Nanobody variants against a cell-cycle regulation histidine triad protein

The nanobody covers a surface of the cell-cycle regulation histidine triad protein where a helix lies beside strands and loops. Aromatic side chains there offer nonpolar packing, while charged and hydroxyl-bearing neighbours offer polar partners.

Target sequence: MQNNQCPFCTIKDYLFENKHAYAIYDRYPVTEGHILIIPKRHVADYFEATSTEQAALFELVHTARAFLNDTYSPDGFNIGMNCGEAAGQTIFHAHIHVIPRYNGDMENPRGGVRGVIPAKQSY

Starting nanobody: QLQLVESGGGLVQAGGSLRLSCTASGSSKNMGWFRQGPGKEREFVAMILLRSGDTYYVDSVKGRFTISRDNAKNTLYLQMNSLKSEDTAVYYCAAGPLNPRKSGTYWGKGTRVTVSS

Predicted structure:
């Protein structure tokens, strides 16, 4: 189905894909090589995807990690998704962020995804 | 500066085979094949990672196409078996980040594959 109001329903030039999902570089990357993994079907968040679609998404997460390792040689990754407005989701078409990390890309990276609430990142 | 030269395209009957080659003149990089059918966007076909040698394919070609690389010759191959009319396209060799929307990816000029019934 075409939804011309959804930016992820109209993308055709994928970086790579499988049957149910595709990958693109994020237009607003957090780090060089930041990839989005996106289901082809318009579903609002990960939990509305079928188990087959969820498996297809994570197959591409593994592909993205291998691809990014060869392309950019990152020192680590943060992988995550925003499910719901309270978690900061702004586009209601599911997408998984694969964010390569590089030594020195921030001063104090300890805590990782805990930084979604900045005052709670450090522990 | 990297140059990519594809060869091996042609006319083939459905069920037949072709082998595409792409010779790169430059530094070793991740490489892949994309294709563009009539009136369609360019789409991913296959890629091979430089260091691991791991290969990845679009679902529609799995089991029929095999990507491989001769690192000593910096040459990429695509063995295409059991060809179908839907495989008709211009096939492009690509190297680097494989990002179709940004500079930094190197593209060949393409080689045409036509599959007739």
């Amino acid at each position: 189905m075409q939804n011309n109001q959804c930016p992820f329903c109209t993308i055709k030039d994928y970086l790579f894909e499988n049957k149910h999902a595709y990958a693109i570089y994020d237009r607003y990357p957090v780090t060089e090589g930041h990839i989005l993994i996106i289901p082809k079907r318009h579903v609002a968040d990960y939990f509305e995807a079928t188990s087959t679609e969820q498996a297809a998404l994570f197959e591409l997460v593994h592909t993205a990690r291998a691809f990014l390792n060869d392309t950019y040689s990152p020192d680590g990754f943060n992988i995550g998704m925003n499910c719901g407005e309270a978690a900061g989701q702004t586009i209601f078409h599911a997408h998984i962020h694969v964010i390569p990390r590089y030594n020195g890309d921030m001063e104090n990276p300890r805590g990782g995804v805990r930084g979604v609430i900045p005052a709670k990142q450090s522990y | 500066q990297l140059q990519l030269v594809e060869s091996g395209g042609g006319l083939v009957q459905a069920g037949g085979s072709l082998r595409l080659s792409c010779t790169a003149s430059g530094s070793s990089k991740n490489m892949g094949w994309f294709r563009q059918g009539p009136g369609k966007e360019r789409e991913f076909v296959a890629m091979i990672l430089l260091r691991s040698g791991d290969t990845y394919y679009v679902d529609s070609v799995k089991g029929r196409f095999t990507i491989s690389r001769d690192n000593a010759k910096n040459t990429l191959y695509l063995q295409m078996n059991s060809l179908k009319s839907e495989d008709t396209a211009v096939y492009y060799c690509a190297a680097g980040p494989l990002n179709p929307r940004k500079s930094g990816t190197y593209w060949g000029k393409g080689t045409r594959v036509t599959v007739s019934s």

All structures and binding changes here are computational predictions, not laboratory observations. Numbering runs sequentially along each chain, without an antibody scheme. Each round mutates the parent, meaning the best nanobody so far, and residues belong to the nanobody unless marked as the target's.

1. Q: How do R51Y, P97W and L98F together look for binding? A: Poor; predicted binding deteriorates. In the parent, R51 forms a salt bridge with target D70, the P97 backbone hydrogen-bonds to target Y25, and L98 rests against target F67. The aromatic replacements may fit badly, but the variant has no reliable pose, and no single mutation can be blamed. The parent stays.

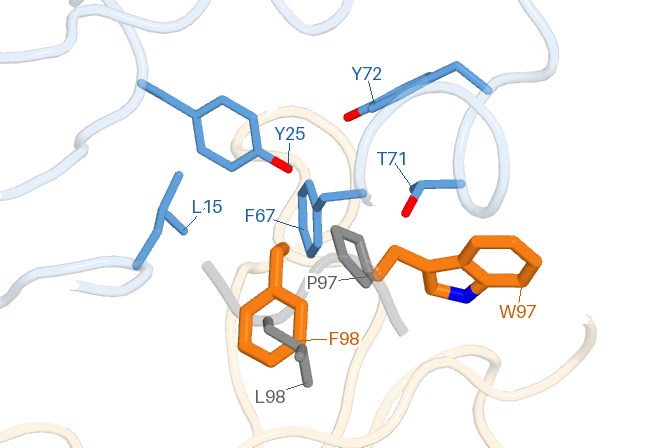
P97W and L98F, with old side chains gray and new ones orange, near target Y25, F67 and T71 in blue. The close-ups each come from a single predicted structure, whose polar contacts are dashed; only those that persist from model to model count as bonds in the text.

2. Q: True or false: compared with the parent, combining L49K, R51Y and P97M changes binding very little? A: False; predicted binding weakens, so the set is dropped. L49 lies against target A66, F67 and D70, where lysine may put a charge on partly nonpolar surface. Tyrosine also cannot keep R51's salt bridge, and methionine loosens the backbone at 97. Without a trustworthy pose, these remain possibilities.

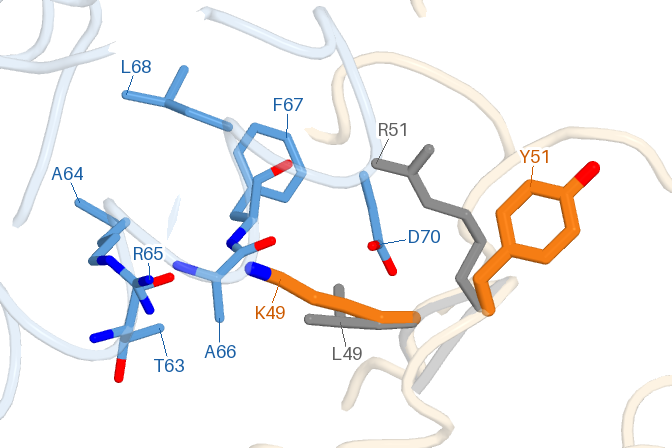
R51Y and L49K, laid onto the parent's pose, near target A66, F67 and D70.

3. Q: What is the impact of N30P on binding strength? A: Predicted strength increases, and this variant becomes the parent. Asparagine hydrogen-bonds to target T71, whereas proline nestles against target F67, D70 and T71, suggesting that a compact nonpolar ring suits this helix face. Elsewhere, L50 gains packing with target D70 and K102 with target Y25, while F44 leaves target F16 and R51 keeps only its salt bridge.

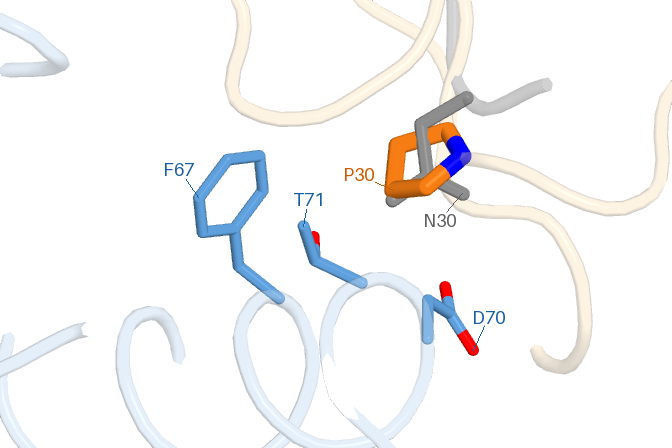
N30P beside target F67, D70 and T71.

4. Q: True or false: relative to the parent, R51T would favor binding? A: False; modelled binding is about the same. Threonine replaces the salt bridge to target D70 with backbone and side-chain hydrogen bonds to that residue, apparently an even trade. The parent keeps R51.

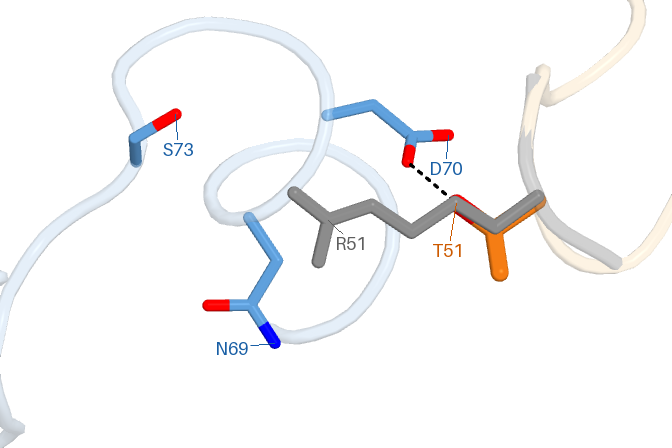
R51T beside target N69, D70 and S73.

5. Q: Is the P100S variant likely to gain or lose affinity? A: Likely neither; predicted affinity holds. Neither proline nor serine keeps a lasting contact with the target here, which may explain the indifference. The parent is unchanged.

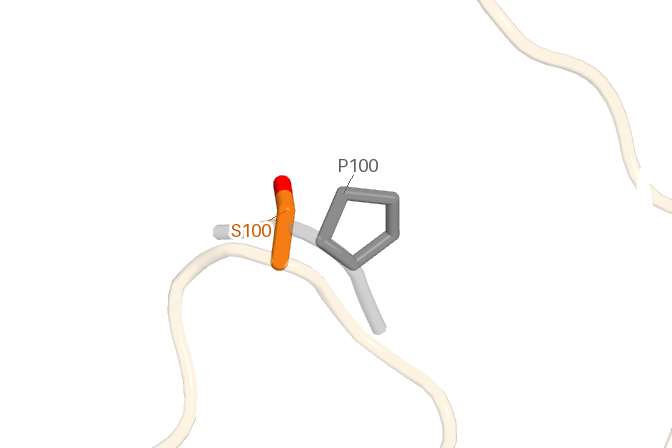
P100S, with no target residue close enough to draw.

6. Q: How does P30K look for binding? A: Very poor; predicted binding falls sharply, so P30 stays. The variant cannot be placed with confidence, but a long, charged side chain plausibly fails to reproduce proline's close fit against target F67, D70 and T71.

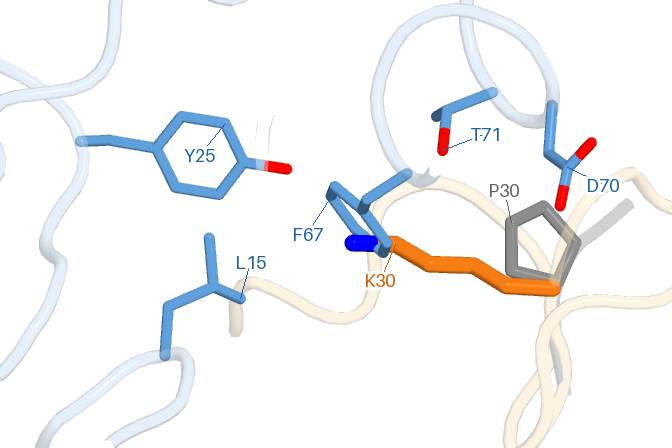
P30K, laid onto the parent's pose, near target F67, D70 and T71.

7. Q: True or false: combining R51T, N99G and P100S changes binding very little? A: False; predicted binding improves greatly, and all three enter the parent. T51 again exchanges the salt bridge for hydrogen bonds to target D70. Where N99 leans on target Y25, G99 only grazes target L15 and Y25, and S100 now hydrogen-bonds to target D13. F44 and V58 gain packing with target F16 and E17 respectively, while P30 loses its contact with target D70 and R101 its salt bridge with target D13. R51T and P100S are each neutral alone, so glycine may let the loop bring serine into reach, though no round isolates N99G.

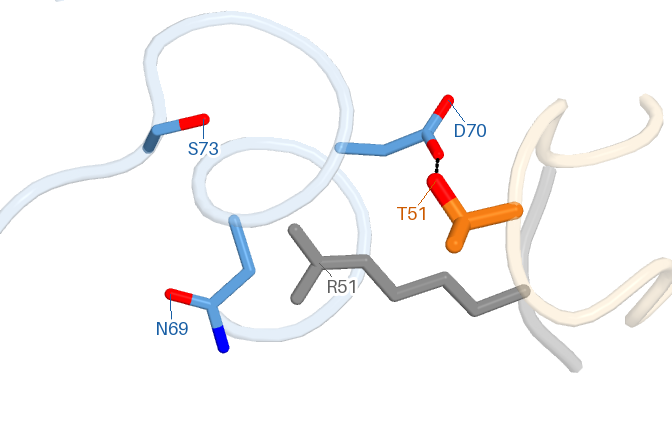
R51T, one of this round's mutations, near target N69, D70 and S73.

8. Q: What is the joint impact of M47V, K102R and S103G on binding strength? A: Computed strength decreases steeply, and the parent stands. M47 covers target F16 and F67, K102 lies along target Y25 and pairs with target E32, and S103 has no stable contact. Valine may be too short or arginine the wrong shape, but no dependable pose emerges and the effects cannot be separated.

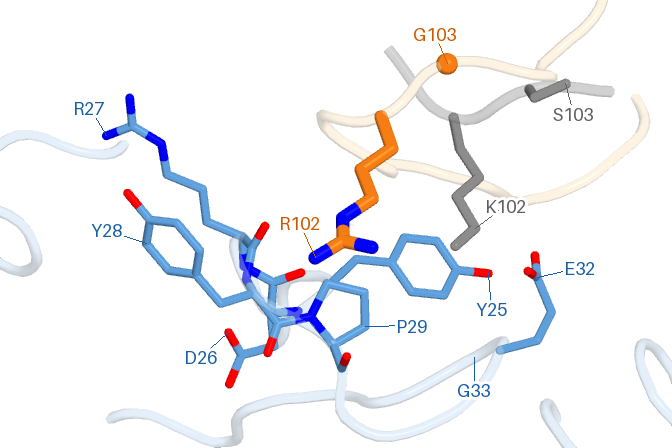
K102R and S103G, laid onto the parent's pose, near target Y25, R27 and E32.

9. Q: True or false: relative to the parent, S100P would favor binding? A: False; it is predicted to disfavor binding strongly, so S100 stays. Proline lacks serine's ability to donate a hydrogen bond to target D13, and the variant's placement is uncertain. These two residues are interchangeable in round 5, so serine's value seems to depend on its context, perhaps the neighbouring G99.

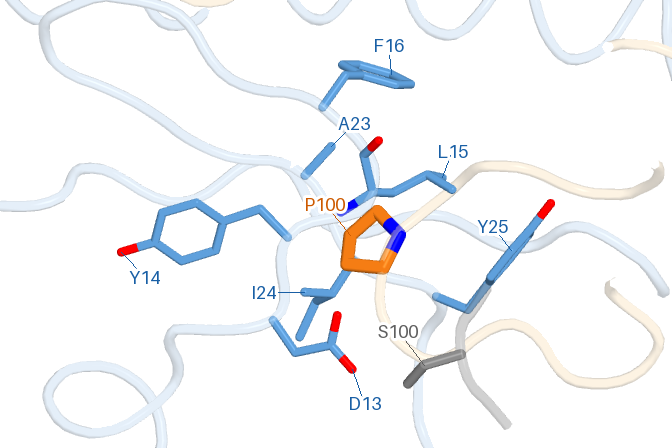
S100P, laid onto the parent's pose, near target D13, L15 and Y25.

10. Q: Is the L50Y variant likely to gain or lose affinity? A: Likely neither; affinity is expected to hold. Both residues hydrogen-bond to target D70 through the backbone, which probably explains why the side chain matters little in this swap. The parent keeps L50.

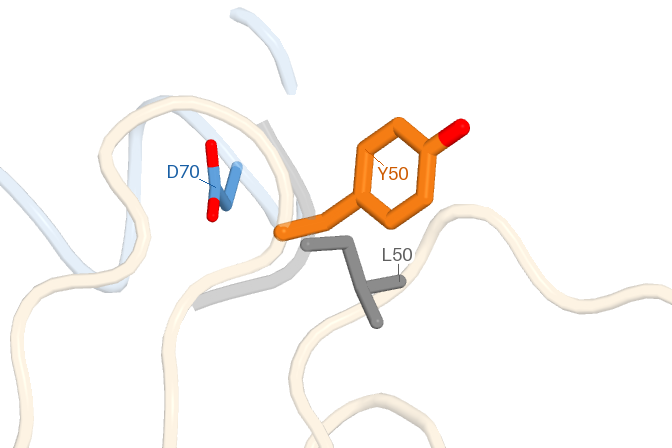
L50Y beside target D70.

11. Q: How do L50N, S100K and K102R together look for binding? A: Very poor; modelled binding deteriorates markedly, and none is kept. In the parent, these positions engage target D70, D13, and Y25 with E32, respectively. The variant gives no convincing pose. Losing serine's short hydrogen-bonding side chain would fit round 9, but either other mutation may contribute.

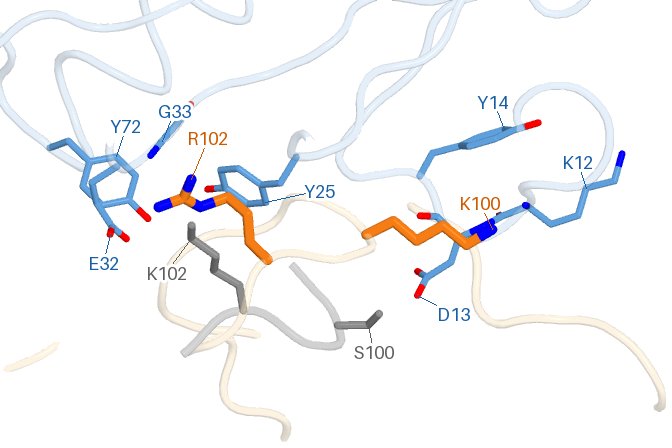
K102R and S100K, laid onto the parent's pose, near target D13, Y25 and E32.

12. Q: True or false: compared with the parent, L98I changes binding very little? A: False; predicted binding is far weaker, so L98 remains. Leucine presses against target F67. Isoleucine is similarly nonpolar but branches nearer the backbone, so shape may be decisive, although there is no reliable pose to confirm it.

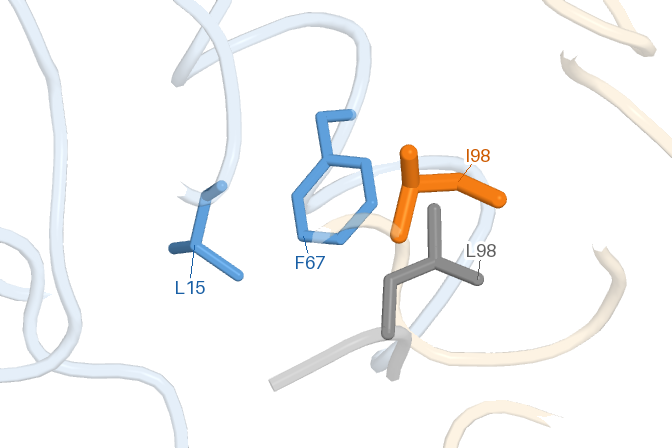
L98I beside target L15 and F67.

13. Q: What is the impact of Y56W on binding strength? A: Predicted strength decreases greatly, and the mutation is dropped. Tryptophan keeps tyrosine's packing against target T63 and adds a hydrogen bond to it. The contacts do not explain the loss, though the larger ring may be hard to accommodate.

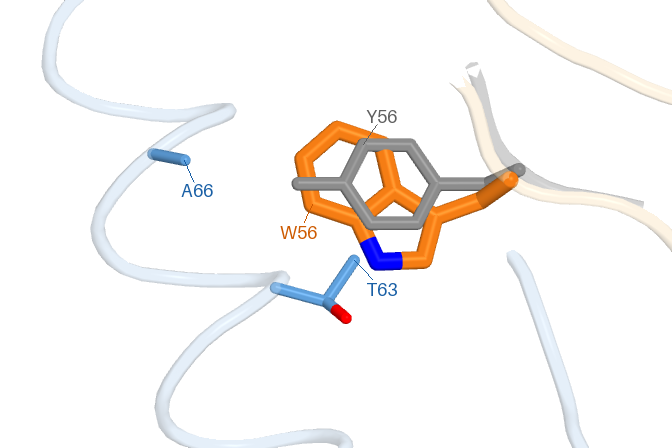
Y56W beside target T63 and A66.

14. Q: True or false: relative to the parent, Y56E would favor binding? A: False; computed binding is much worse, and the parent stays. The ring touching target T63 gives way to a carboxylate, which may be costly to shield from water. The variant's own contacts cannot be assigned confidently.

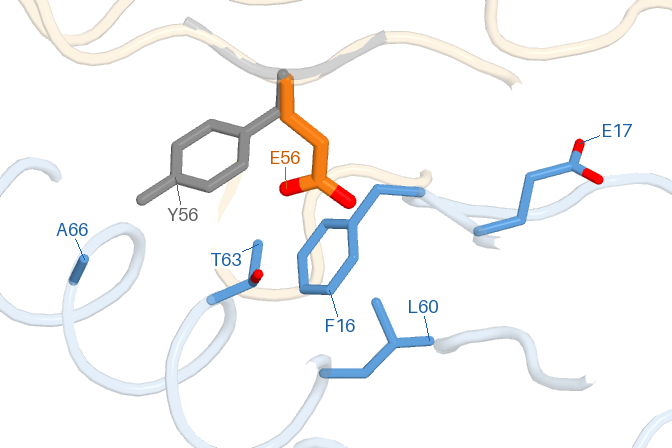
Y56E, laid onto the parent's pose, near target F16, E17 and T63.

15. Q: Is the Y56P variant likely to gain or lose affinity? A: It is predicted to gain, and becomes the parent. Proline still touches target T63, while P30 regains target D70 and P97 loses contact with target Y72. Taken with tryptophan and glutamate, this suggests that position 56 prefers something compact and uncharged.

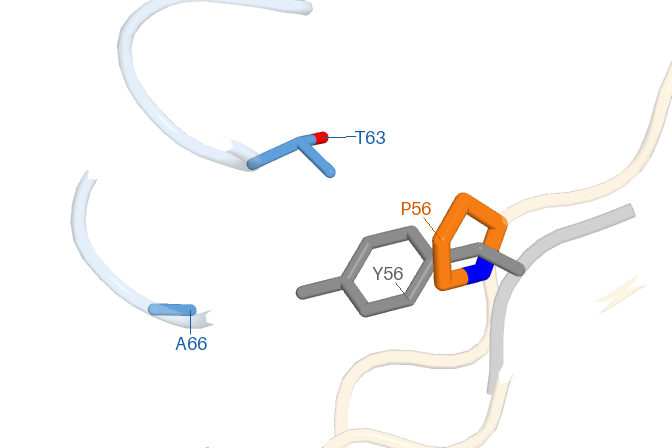
Y56P beside target T63 and A66.

16. Q: How does L49P look for binding? A: Very poor; predicted binding drops heavily, so L49 stays. Leucine reaches target A66 and F67. No secure pose is found with proline, which is shorter and may also distort the nanobody's backbone.

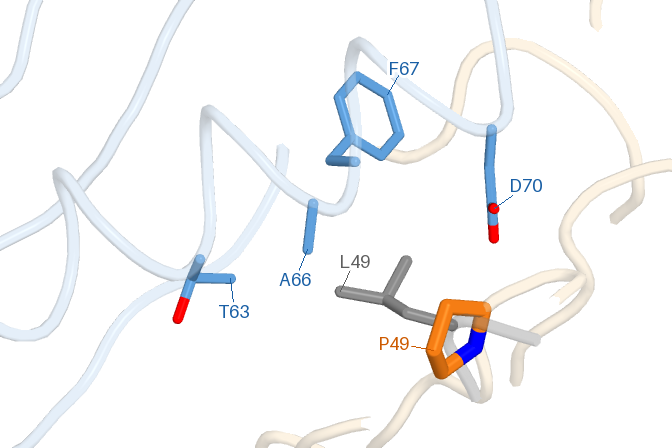
L49P, laid onto the parent's pose, near target A66, F67 and D70.

17. Q: True or false: compared with the parent, M47P changes binding very little? A: False; modelled binding deteriorates severely, and M47 is retained. Flexible methionine spans target F16 and F67. Proline probably cannot bridge those rings and may disturb the fold, though its pose is too uncertain to tell.

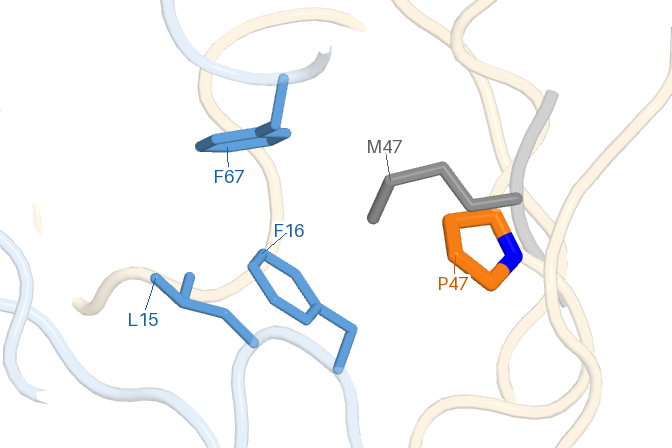
M47P, laid onto the parent's pose, near target L15, F16 and F67.

The best design overall comes from round 15. It carries N30P, R51T, Y56P, N99G and P100S, has a confidently modelled interface, and is predicted to bind far better than the start.

Final nanobody: QLQLVESGGGLVQAGGSLRLSCTASGSSKPMGWFRQGPGKEREFVAMILLTSGDTPYVDSVKGRFTISRDNAKNTLYLQMNSLKSEDTAVYYCAAGPLGSRKSGTYWGKGTRVTVSS

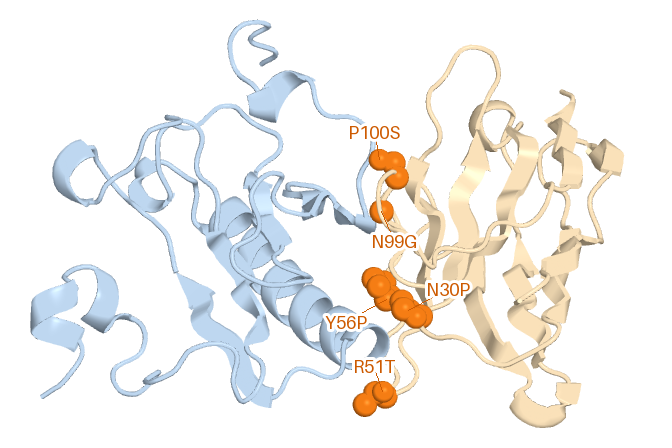
The final complex, with the target pale blue, the nanobody pale orange and side chains that differ from the start as orange spheres.

What, then, does this target want? The predictions favor closely fitted nonpolar side chains around target F67 and F16: proline at 30, leucine at 49 and 98, and methionine at 47. They also favor compact proline at 56 against target T63.

Around that patch, the preferred model gives the target's acids polar partners. T51 and the backbone at 50 meet target D70, K102 meets target E32, and S100, alongside G99, meets target D13. Positions 50 and 51 tolerate the single swaps tried.

The predictions disfavor lysine at 30, tryptophan or glutamate at 56, isoleucine at 98, and proline at 47, 49 or, once T51 and G99 are present, 100.